The surface of the target covered by the binder is built around one helix that presents a largely nonpolar face, with a phenylalanine, a methionine and an isoleucine along it. This helix runs into a loop carrying positively charged lysine and arginine, and a glycine at the start of a neighboring helix lies at the edge of the site. The target is the PTS EIIB type-4 domain-containing protein from Holdemania; proteins of this family take part in bacterial sugar uptake. The binder is a minibinder of 66 residues, with three helices that all reach this surface. The structures and the binding outcomes described here were all computed, not measured, and experiments might show something different.

Target sequence: MIKLLRVDDRLIHGAVAFSWTKQLSISLIILANDKIAKDDFQIMTLDIAKPRGTKLICANVVDSIEEIKKHLTDSVNVMIVTNNILDAANILEEVPEIKSLNLGGLRKKDDTVENLIGAIAVSRADIDICNGLVNKGYEVELRLIPDGKKTYFKDYKL

Starting binder sequence: MAKKFTKEQMLKMLKYLKEANGLTLNIKTLEDFMKYYAADEDEDEDSVYEKFQKLYELIEEKEANQ

The two are predicted to dock like this:
Amino acid sequence: MIKLLRVDDRLIHGAVAFSWTKQLSISLIILANDKIAKDDFQIMTLDIAKPRGTKLICANVVDSIEEIKKHLTDSVNVMIVTNNILDAANILEEVPEIKSLNLGGLRKKDDTVENLIGAIAVSRADIDICNGLVNKGYEVELRLIPDGKKTYFKDYKL
Amino acid sequence: MAKKFTKEQMLKMLKYLKEANGLTLNIKTLEDFMKYYAADEDEDEDSVYEKFQKLYELIEEKEANQ
Repeated sequence: MIKLLRVDDRLIHGAVAFSWTKQLSISLIILANDKIAKDDFQIMTLDIAKPRGTKLICANVVDSIEEIKKHLTDSVNVMIVTNNILDAANILEEVPEIKSLNLGGLRKKDDTVENLIGAIAVSRADIDICNGLVNKGYEVELRLIPDGKKTYFKDYKL
Repeated sequence: MAKKFTKEQMLKMLKYLKEANGLTLNIKTLEDFMKYYAADEDEDEDSVYEKFQKLYELIEEKEANQ
């Protein structure tokens, strides 16, 4: 079952990844990223450092979507991670069974125009994508950890 | 003889693994981490050593290409 689609530009780091995998009983992490899927070094470091009791698949976005679809109705609890909002939005478009997007972490960049709670820095393009998702009926929520209060992107009125 | 990494190799691998897991990876030594890893992945020690040797080789390649 798909339990979480999360945007985090630090990927599957530390206690953040552990908290989510424990709370949601995750057994499979799919890291969807075109560049990382070709980086053997980064894949190896992520696979070694992943939360205990989980398996990691690093794949490009297209192949990740096919892997996600294998687990829509089975007992394998899946967490999907992207490092940007555009890739997450593309996954939502191709997998309509997913209804919610978690914005977990996005560090400030040169094109950042807004800083939201939970260390989430967004560009104008990011805002336009998230507004589009909200207008289509998706939940776009901001939480660093699962125990945090949900904050909704729509409430920022951007 | 038991297979071992040098102190320099261990510290370098720990640096990259801590960066991948952020600052919350509480590992005192690489050998302790390799034991936990072996138990969690159900792998023998020689197989885990070879995996970490490959990690070290990739680190060297990455640093040589910077």

In the starting model, the binder's third helix supplied Phe52, Lys54, Leu55, Leu58, Ile59 and Lys62, which lay along target residues Phe41, Met44 and Ile48. Its first helix added Tyr16 against target Phe41, Leu17 against target Ile48, Ala20 against target Thr45, and Asn21 beside target Gly14 and Ala49. Its second helix placed Phe33 and Tyr37 on target Ile48, while Asp40 and Glu41 formed salt bridges with basic residues of the target loop. This design served as the first template, and each variant was compared with the template current at the time.

The first variant carried threonine 24 to tyrosine, tyrosine 37 to tryptophan and isoleucine 59 to phenylalanine. Relative to the template, it probably bound far worse. Thr24, in the loop after helix 1, had no steady contact with the target, whereas Tyr37 had rested on target Ile48 and Arg52, and Ile59 on target Phe41. The model settled on no reliable placement for the variant, so its new contacts could not be read. All three mutations added bulk, and crowding may have contributed, though no single one could be blamed.

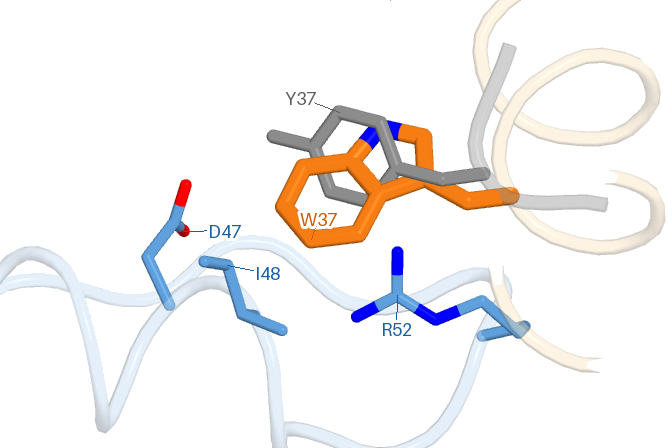
Close-up of tyrosine 37 to tryptophan near target Asp47, Ile48 and Arg52, with the old side chain in gray, the new one in orange and the target's residues in blue. Here and below, any dashes link polar atoms that lie close in one sampled model; only those that persist from model to model count as bonds in the text.

The next variant combined aspartate 40 to tyrosine, aspartate 44 to serine and leucine 55 to phenylalanine. Together they were predicted to render the binder stickier toward the target, and all three were carried into the template. On helix 2, Asp40 had paired its charge with target Arg52 and hydrogen-bonded to the backbone of target Gly53; Tyr40 gave up both but still lay against Arg52. Residue 44, in a loop, touched nothing steadily before or after. On helix 3, Leu55 had contacted target Phe41, Met44 and Ile48, and Phe55 met Met44, Thr45 and Ile48. A larger aromatic surface on this nonpolar helix may have helped, but the three effects were not separated.

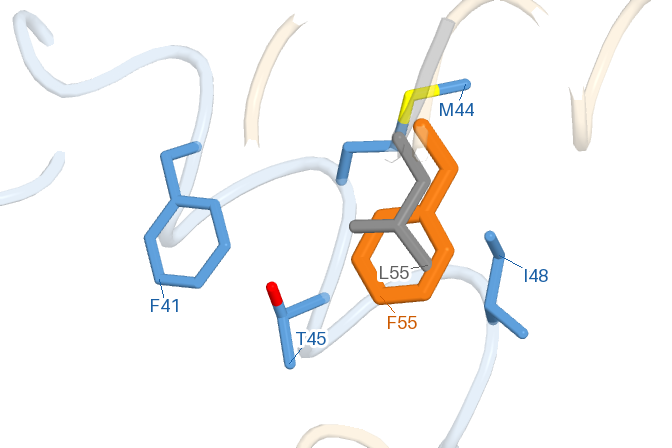
Close-up of leucine 55 to phenylalanine beside target Phe41, Met44, Thr45 and Ile48.

Leucine 17 to lysine and leucine 58 to valine were then introduced together. One would expect this variant, compared with the template, to bind the target much more weakly. Leu17, on helix 1, had covered target Ile48, and Leu58, on helix 3, had touched target Asp40, Phe41 and Met44. No dependable complex was modelled for the variant. A likely reason is that lysine put a charge where a nonpolar side chain had met isoleucine, while valine offered less surface than leucine.

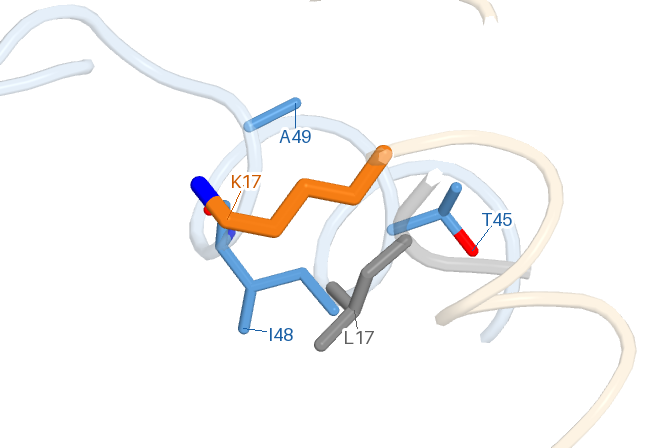
Close-up of leucine 17 to lysine near target Thr45, Ile48 and Ala49.

Another variant paired asparagine 21 to serine with glutamate 41 to lysine. With both in place, engagement with the target was predicted to be severely impaired. Asn21, on helix 1, had contacted target His13 and held a backbone-to-backbone hydrogen bond with target Gly14. Glu41, on helix 2, had formed a salt bridge with target Arg52. The predicted pose was too uncertain to show what replaced them. Lysine 41 would have faced a basic loop with a like charge, which probably counted against it; the share of serine 21 could not be told from this pair.

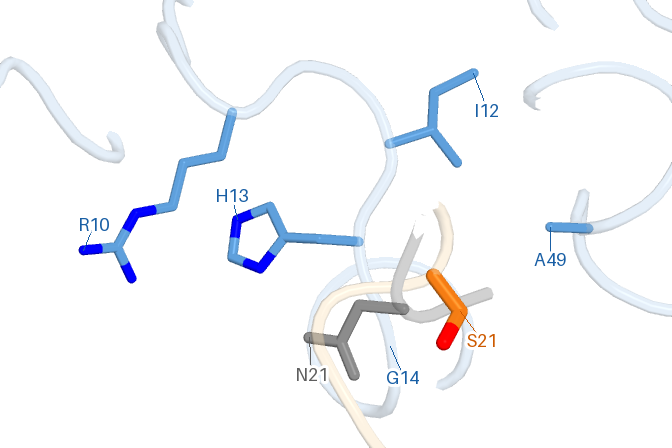
Close-up of asparagine 21 to serine near target Arg10, Ile12, His13, Gly14 and Ala49.

Alanine 39 to glutamate and glutamate 43 to methionine followed. The former template was predicted to be outperformed as a binder of the target, and both mutations were kept in the new one. Neither residue 39, on helix 2, nor residue 43, in the adjoining loop, had a steady target contact before or after. Elsewhere, binder Lys51 gained a salt bridge with target Asp47, while Tyr37 and Glu41 lost their contacts with target Arg52. These mixed shifts did not clearly explain the gain.

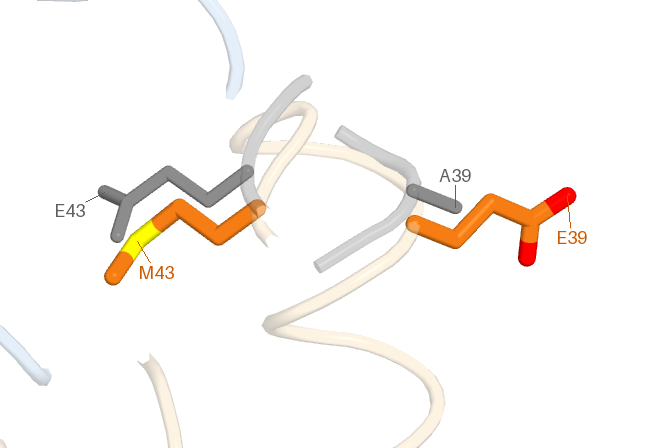
Close-up of alanine 39 to glutamate and glutamate 43 to methionine, with no target residue near enough to be drawn.

The next pair was leucine 25 to isoleucine and glutamate 41 to glutamine. Summed up in a word, the prediction was worse, and by a large margin. Residue 25, in a loop, made no steady contact in either form. Glu41 had held a salt bridge with target Lys50, whereas Gln41 only grazed target Lys50, Pro51, Arg52 and Thr54. The Asn21 backbone bond to target Gly14 also disappeared, as did contacts from Thr24 and Lys51. Glutamine is uncharged and cannot form the salt bridge, which may explain part of the loss.

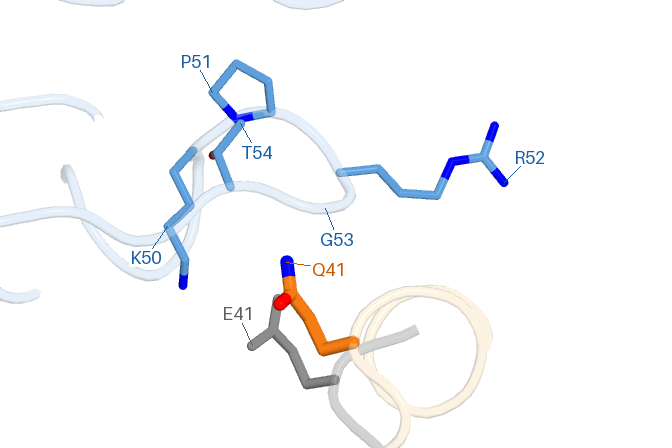
Close-up of glutamate 41 to glutamine near target Lys50, Pro51, Arg52, Gly53 and Thr54.

Glutamate 41 to aspartate was tried with lysine 51 to tyrosine. Relative to the template, this variant probably bound far worse. Asp41 kept the salt bridge with target Lys50 and added one with target Arg52. On helix 3, Lys51 had touched target Met44 and paired with target Asp47; Tyr51 reached Met44 and Ile48 and hydrogen-bonded to Asp47. Binder Tyr37 also gained a hydrogen bond to Asp47. The modelled contacts therefore looked at least as rich as before and did not account for the drop.

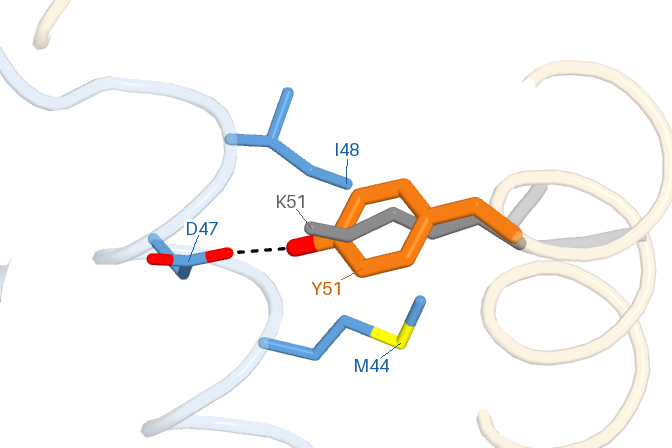
Close-up of lysine 51 to tyrosine near target Met44, Asp47 and Ile48.

Two helix 3 mutations, phenylalanine 52 to tyrosine and isoleucine 59 to valine, were combined next. They were predicted to render the binder far less sticky toward the target. Phe52 had rested on target Ile48 and Ile59 on target Phe41, but the variant gave no trustworthy pose. Tyrosine brought a polar hydroxyl to a nonpolar contact and valine trimmed the other, and either change could have weakened the fit.

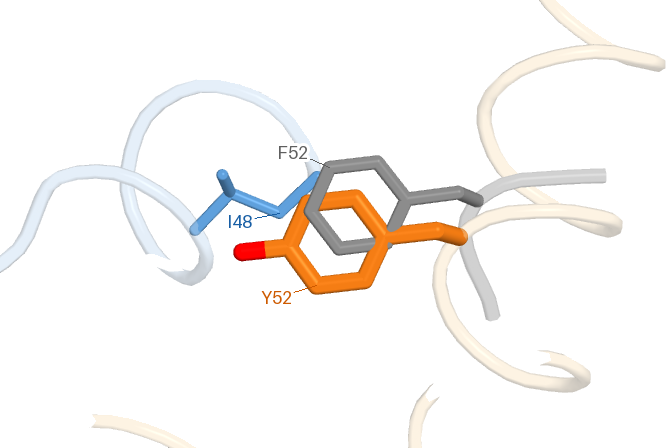
Close-up of phenylalanine 52 to tyrosine near target Ile48.

Glutamate 41 to leucine, phenylalanine 55 to leucine and leucine 58 to isoleucine came together in the following variant. One would expect it, compared with the template, to bind the target much more weakly. Glu41 had bridged to target Lys50, Phe55 had spanned target Phe41, Met44, Thr45 and Ile48, and Leu58 had touched target Asp40, Phe41 and Met44. The model was unsure how the altered binder would sit. Leucine 41 removed the charge that had paired with lysine, a plausible cost, though the other two mutations may have mattered as much.

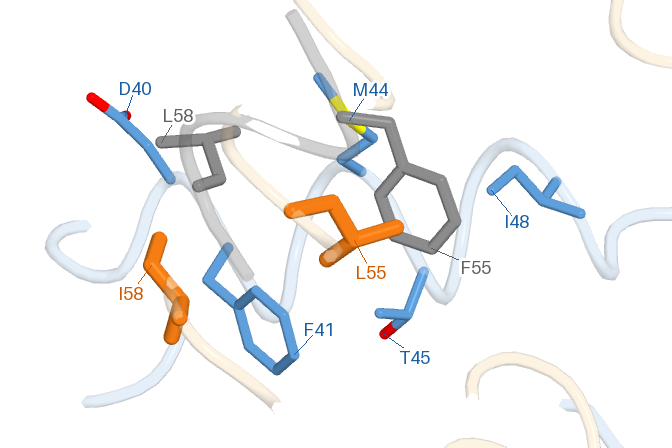
Close-up of phenylalanine 55 to leucine and leucine 58 to isoleucine near target Asp40, Phe41, Met44, Thr45 and Ile48.

Isoleucine 59 to phenylalanine was then joined to lysine 62 to tryptophan, both on helix 3. Engagement with the target was predicted to be impaired. Both positions touched target Phe41 before and after, and binder Tyr16 gained a contact with target Thr45, but Lys51 lost its contact with target Met44. Two larger aromatic side chains beside one phenylalanine may have crowded the site, although the direct contacts were retained.

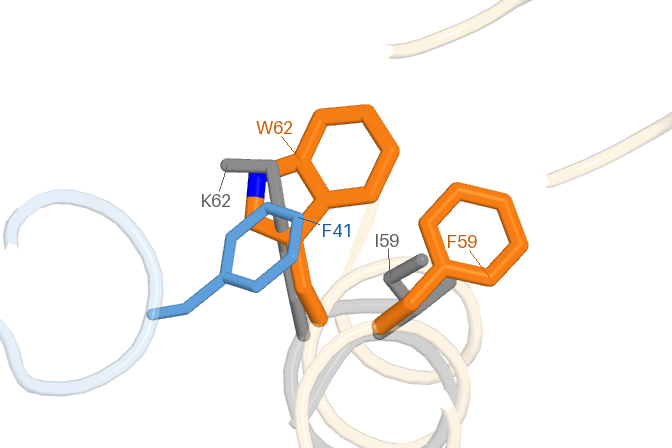
Close-up of isoleucine 59 to phenylalanine and lysine 62 to tryptophan near target Phe41.

The next variant contained phenylalanine 33 to valine, tyrosine 40 to glutamate and phenylalanine 55 to tryptophan. The template was predicted to be matched as a binder, and it was left unchanged. Val33, on helix 2, made only slight contact with target Ile48, which Phe33 had covered. Glu40 still lay against target Arg52 and gained a hydrogen bond to the backbone of target Gly53. Trp55 kept target Met44, Thr45 and Ile48, lost Phe41, and hydrogen-bonded to Thr45. Binder Glu41 also came close to target Asp47, a like charge. Gains and losses may have offset one another.

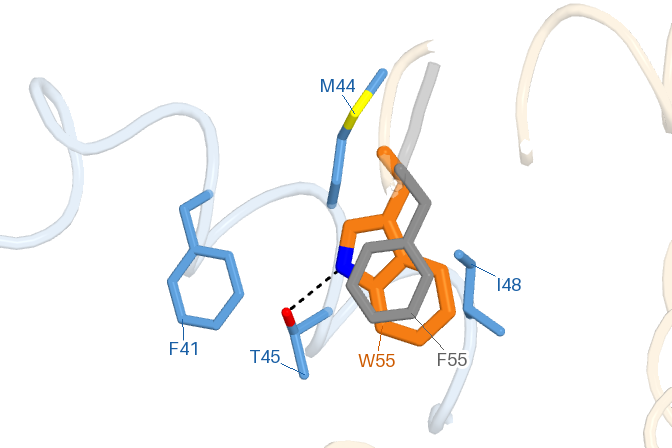
Close-up of phenylalanine 55 to tryptophan near target Phe41, Met44, Thr45 and Ile48.

Lysine 54 to glutamine, phenylalanine 55 to tyrosine and leucine 58 to tyrosine were introduced along helix 3. In a word, the variant was predicted to be much worse. Lys54 had lain on target Met44, Phe55 on target Phe41, Met44, Thr45 and Ile48, and Leu58 on target Asp40, Phe41 and Met44. No firm arrangement emerged to replace these contacts. Two added hydroxyls on a mostly nonpolar patch may have been unfavorable, but the three mutations could not be ranked.

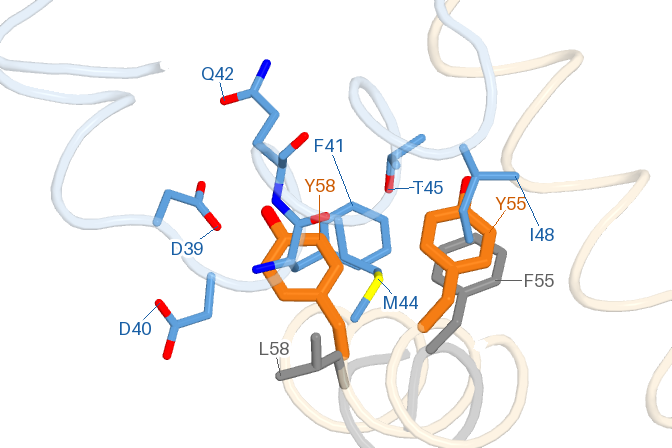
Close-up of phenylalanine 55 to tyrosine and leucine 58 to tyrosine, laid onto the earlier design's pose, near target Asp39, Asp40, Phe41, Gln42, Met44, Thr45 and Ile48.

Tyrosine 16 to glutamate, on helix 1, was paired with lysine 62 to glutamine, on helix 3. Relative to the template, this variant probably bound far worse. Both original side chains had rested on target Phe41, and the variant's placement could not be resolved. Glutamate replaced an aromatic ring with a charge beside a phenylalanine, which probably suited that neighbor poorly.

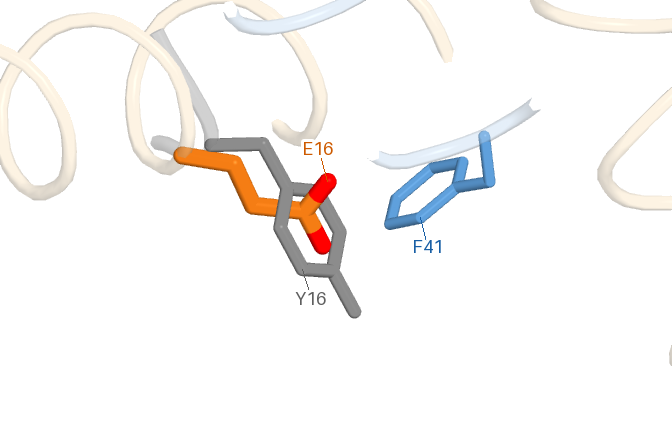
Close-up of tyrosine 16 to glutamate near target Phe41.

Phenylalanine 33 to tryptophan, lysine 51 to glutamate and leucine 58 to isoleucine formed the next variant. The combination was predicted to render the binder much less sticky toward the target. Phe33 had covered target Ile48, Lys51 had touched target Met44 and bridged to target Asp47, and Leu58 had met target Asp40, Phe41 and Met44. The new pose was not reliable. Glutamate 51 would have set a negative charge near Asp47 in place of a positive one, a likely contributor.

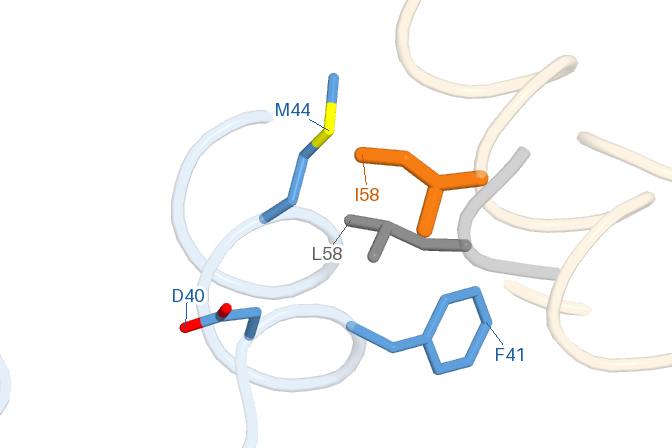
Close-up of leucine 58 to isoleucine near target Asp40, Phe41 and Met44.

Tyrosine 37 to phenylalanine, tyrosine 40 to aspartate and phenylalanine 55 to leucine were combined next. One would expect the variant, compared with the template, to bind the target much more weakly. Phe37 still lay on target Ile48. Asp40 regained the salt bridge with target Arg52 and the hydrogen bond to the backbone of target Gly53. Leu55 kept target Met44 and Ile48 but lost Phe41 and Thr45. The smaller, non-aromatic side chain at 55 may have cost more than the regained charge pair returned, though the mutations were not tested apart.

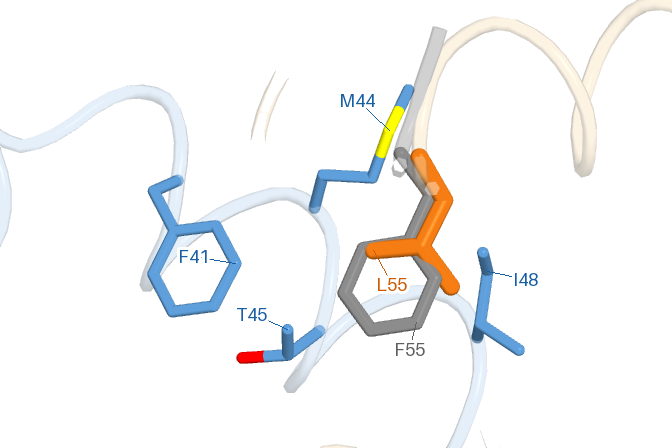
Close-up of phenylalanine 55 to leucine near target Phe41, Met44, Thr45 and Ile48.

Asparagine 21 to serine was then tested with isoleucine 27 to alanine. Engagement with the target was predicted to be enhanced, and both mutations entered the template. Ser21 kept the backbone-to-backbone hydrogen bond with target Gly14 but lost the side-chain hydrogen bond to the backbone of target Ala49. Residue 27, in a loop, had no steady contact in either form. The contacts did not explain the gain. They did show that serine 21 was tolerated in this setting, which made lysine 41 the likelier culprit in the earlier pair.

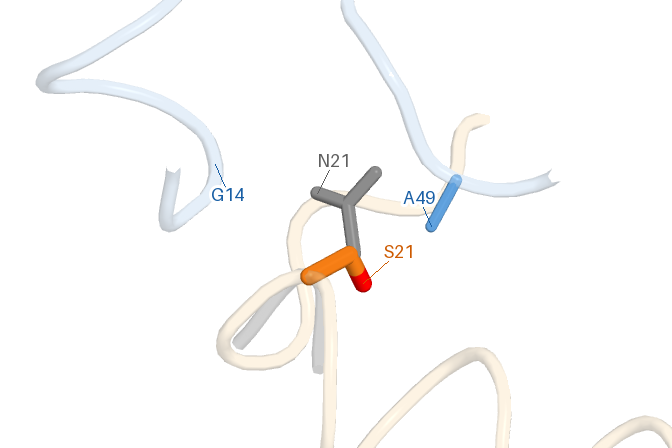
Close-up of asparagine 21 to serine near target Gly14 and Ala49.

Phenylalanine 52 to valine, phenylalanine 55 to threonine and lysine 62 to tyrosine followed on helix 3. The template was predicted to remain by far the better binder of the target. Phe52 had rested on target Ile48, Phe55 on target Met44, Thr45 and Ile48, and Lys62 on target Phe41. The variant yielded no convincing pose. Replacing two aromatic side chains with smaller ones probably stripped nonpolar surface from the center of the interface.

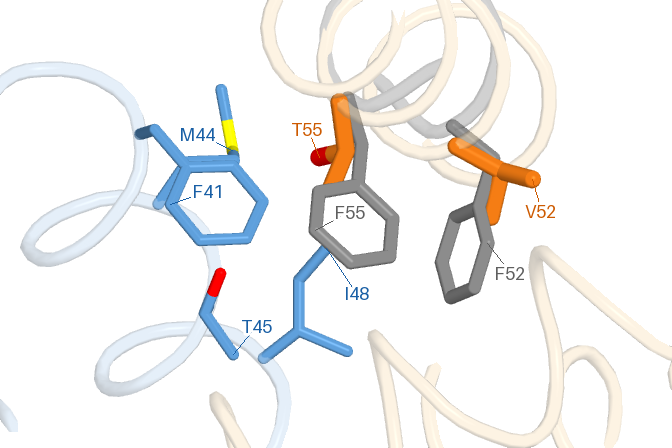
Close-up of phenylalanine 55 to threonine and phenylalanine 52 to valine, laid onto the earlier design's pose, near target Phe41, Met44, Thr45 and Ile48.

Phenylalanine 33 to leucine was paired with glutamate 41 to phenylalanine, both on helix 2. In a word, the prediction was again much worse. Leu33 only skimmed target Ile48 and Arg52, and Phe41 of the binder made little contact with target Lys50, where Glu41 had formed a salt bridge. Leu17 and Tyr36 gained contacts, but Tyr40 lost target Arg52 and Lys51 lost target Met44. Losing the charge at 41 was a plausible part of the cost.

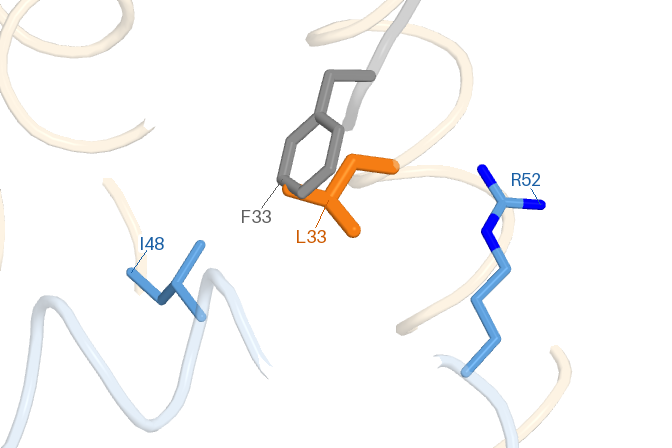
Close-up of phenylalanine 33 to leucine near target Ile48 and Arg52.

The best design overall was therefore the template that included serine 21 and alanine 27. It differed from the start by seven mutations: asparagine 21 to serine, isoleucine 27 to alanine, alanine 39 to glutamate, aspartate 40 to tyrosine, glutamate 43 to methionine, aspartate 44 to serine and leucine 55 to phenylalanine. It was predicted to bind far better than the starting design, with a confidently modelled interface.

Final binder sequence: MAKKFTKEQMLKMLKYLKEASGLTLNAKTLEDFMKYYAEYEDMSEDSVYEKFQKFYELIEEKEANQ

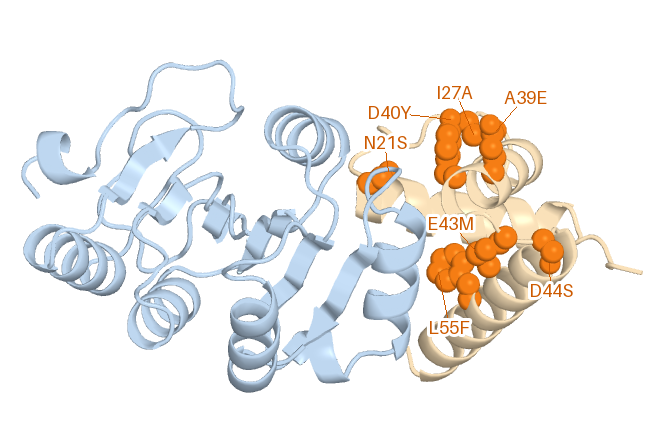
The whole final complex, with the target in pale blue, the binder in pale orange and the side chains that differ from the start shown as orange spheres.

Taken together, the predictions favored a binder that lays a nonpolar, partly aromatic surface along target Phe41, Met44, Thr45 and Ile48. Binder position 55 was central: phenylalanine served well, tryptophan appeared tolerable, and variants with leucine, tyrosine or threonine there fared far worse, always alongside other mutations. Leucine at 17 and 58, phenylalanine at 52, isoleucine at 59 and tyrosine at 16 and 37 were best left alone, since every variant that altered them was predicted to lose, though none was altered by itself. Phenylalanine was also the safest choice at 33, where valine was tolerated in one combination.

Around this core, the predictions favored charges that complement the target. Glutamate at 41 suited the basic loop at target Lys50 and Arg52, and all five replacements came in variants that fared far worse; even aspartate did, for reasons the contacts left open. Lysine at 51 suited target Asp47, and lysines at 54 and 62 were best kept. Position 40 was more flexible, accepting tyrosine and, in one combination, glutamate. Serine at 21 was acceptable while its backbone bond to target Gly14 remained. The main things to avoid were charges set against the nonpolar helix, like charges facing the loop or Asp47, and extra bulk near target Phe41.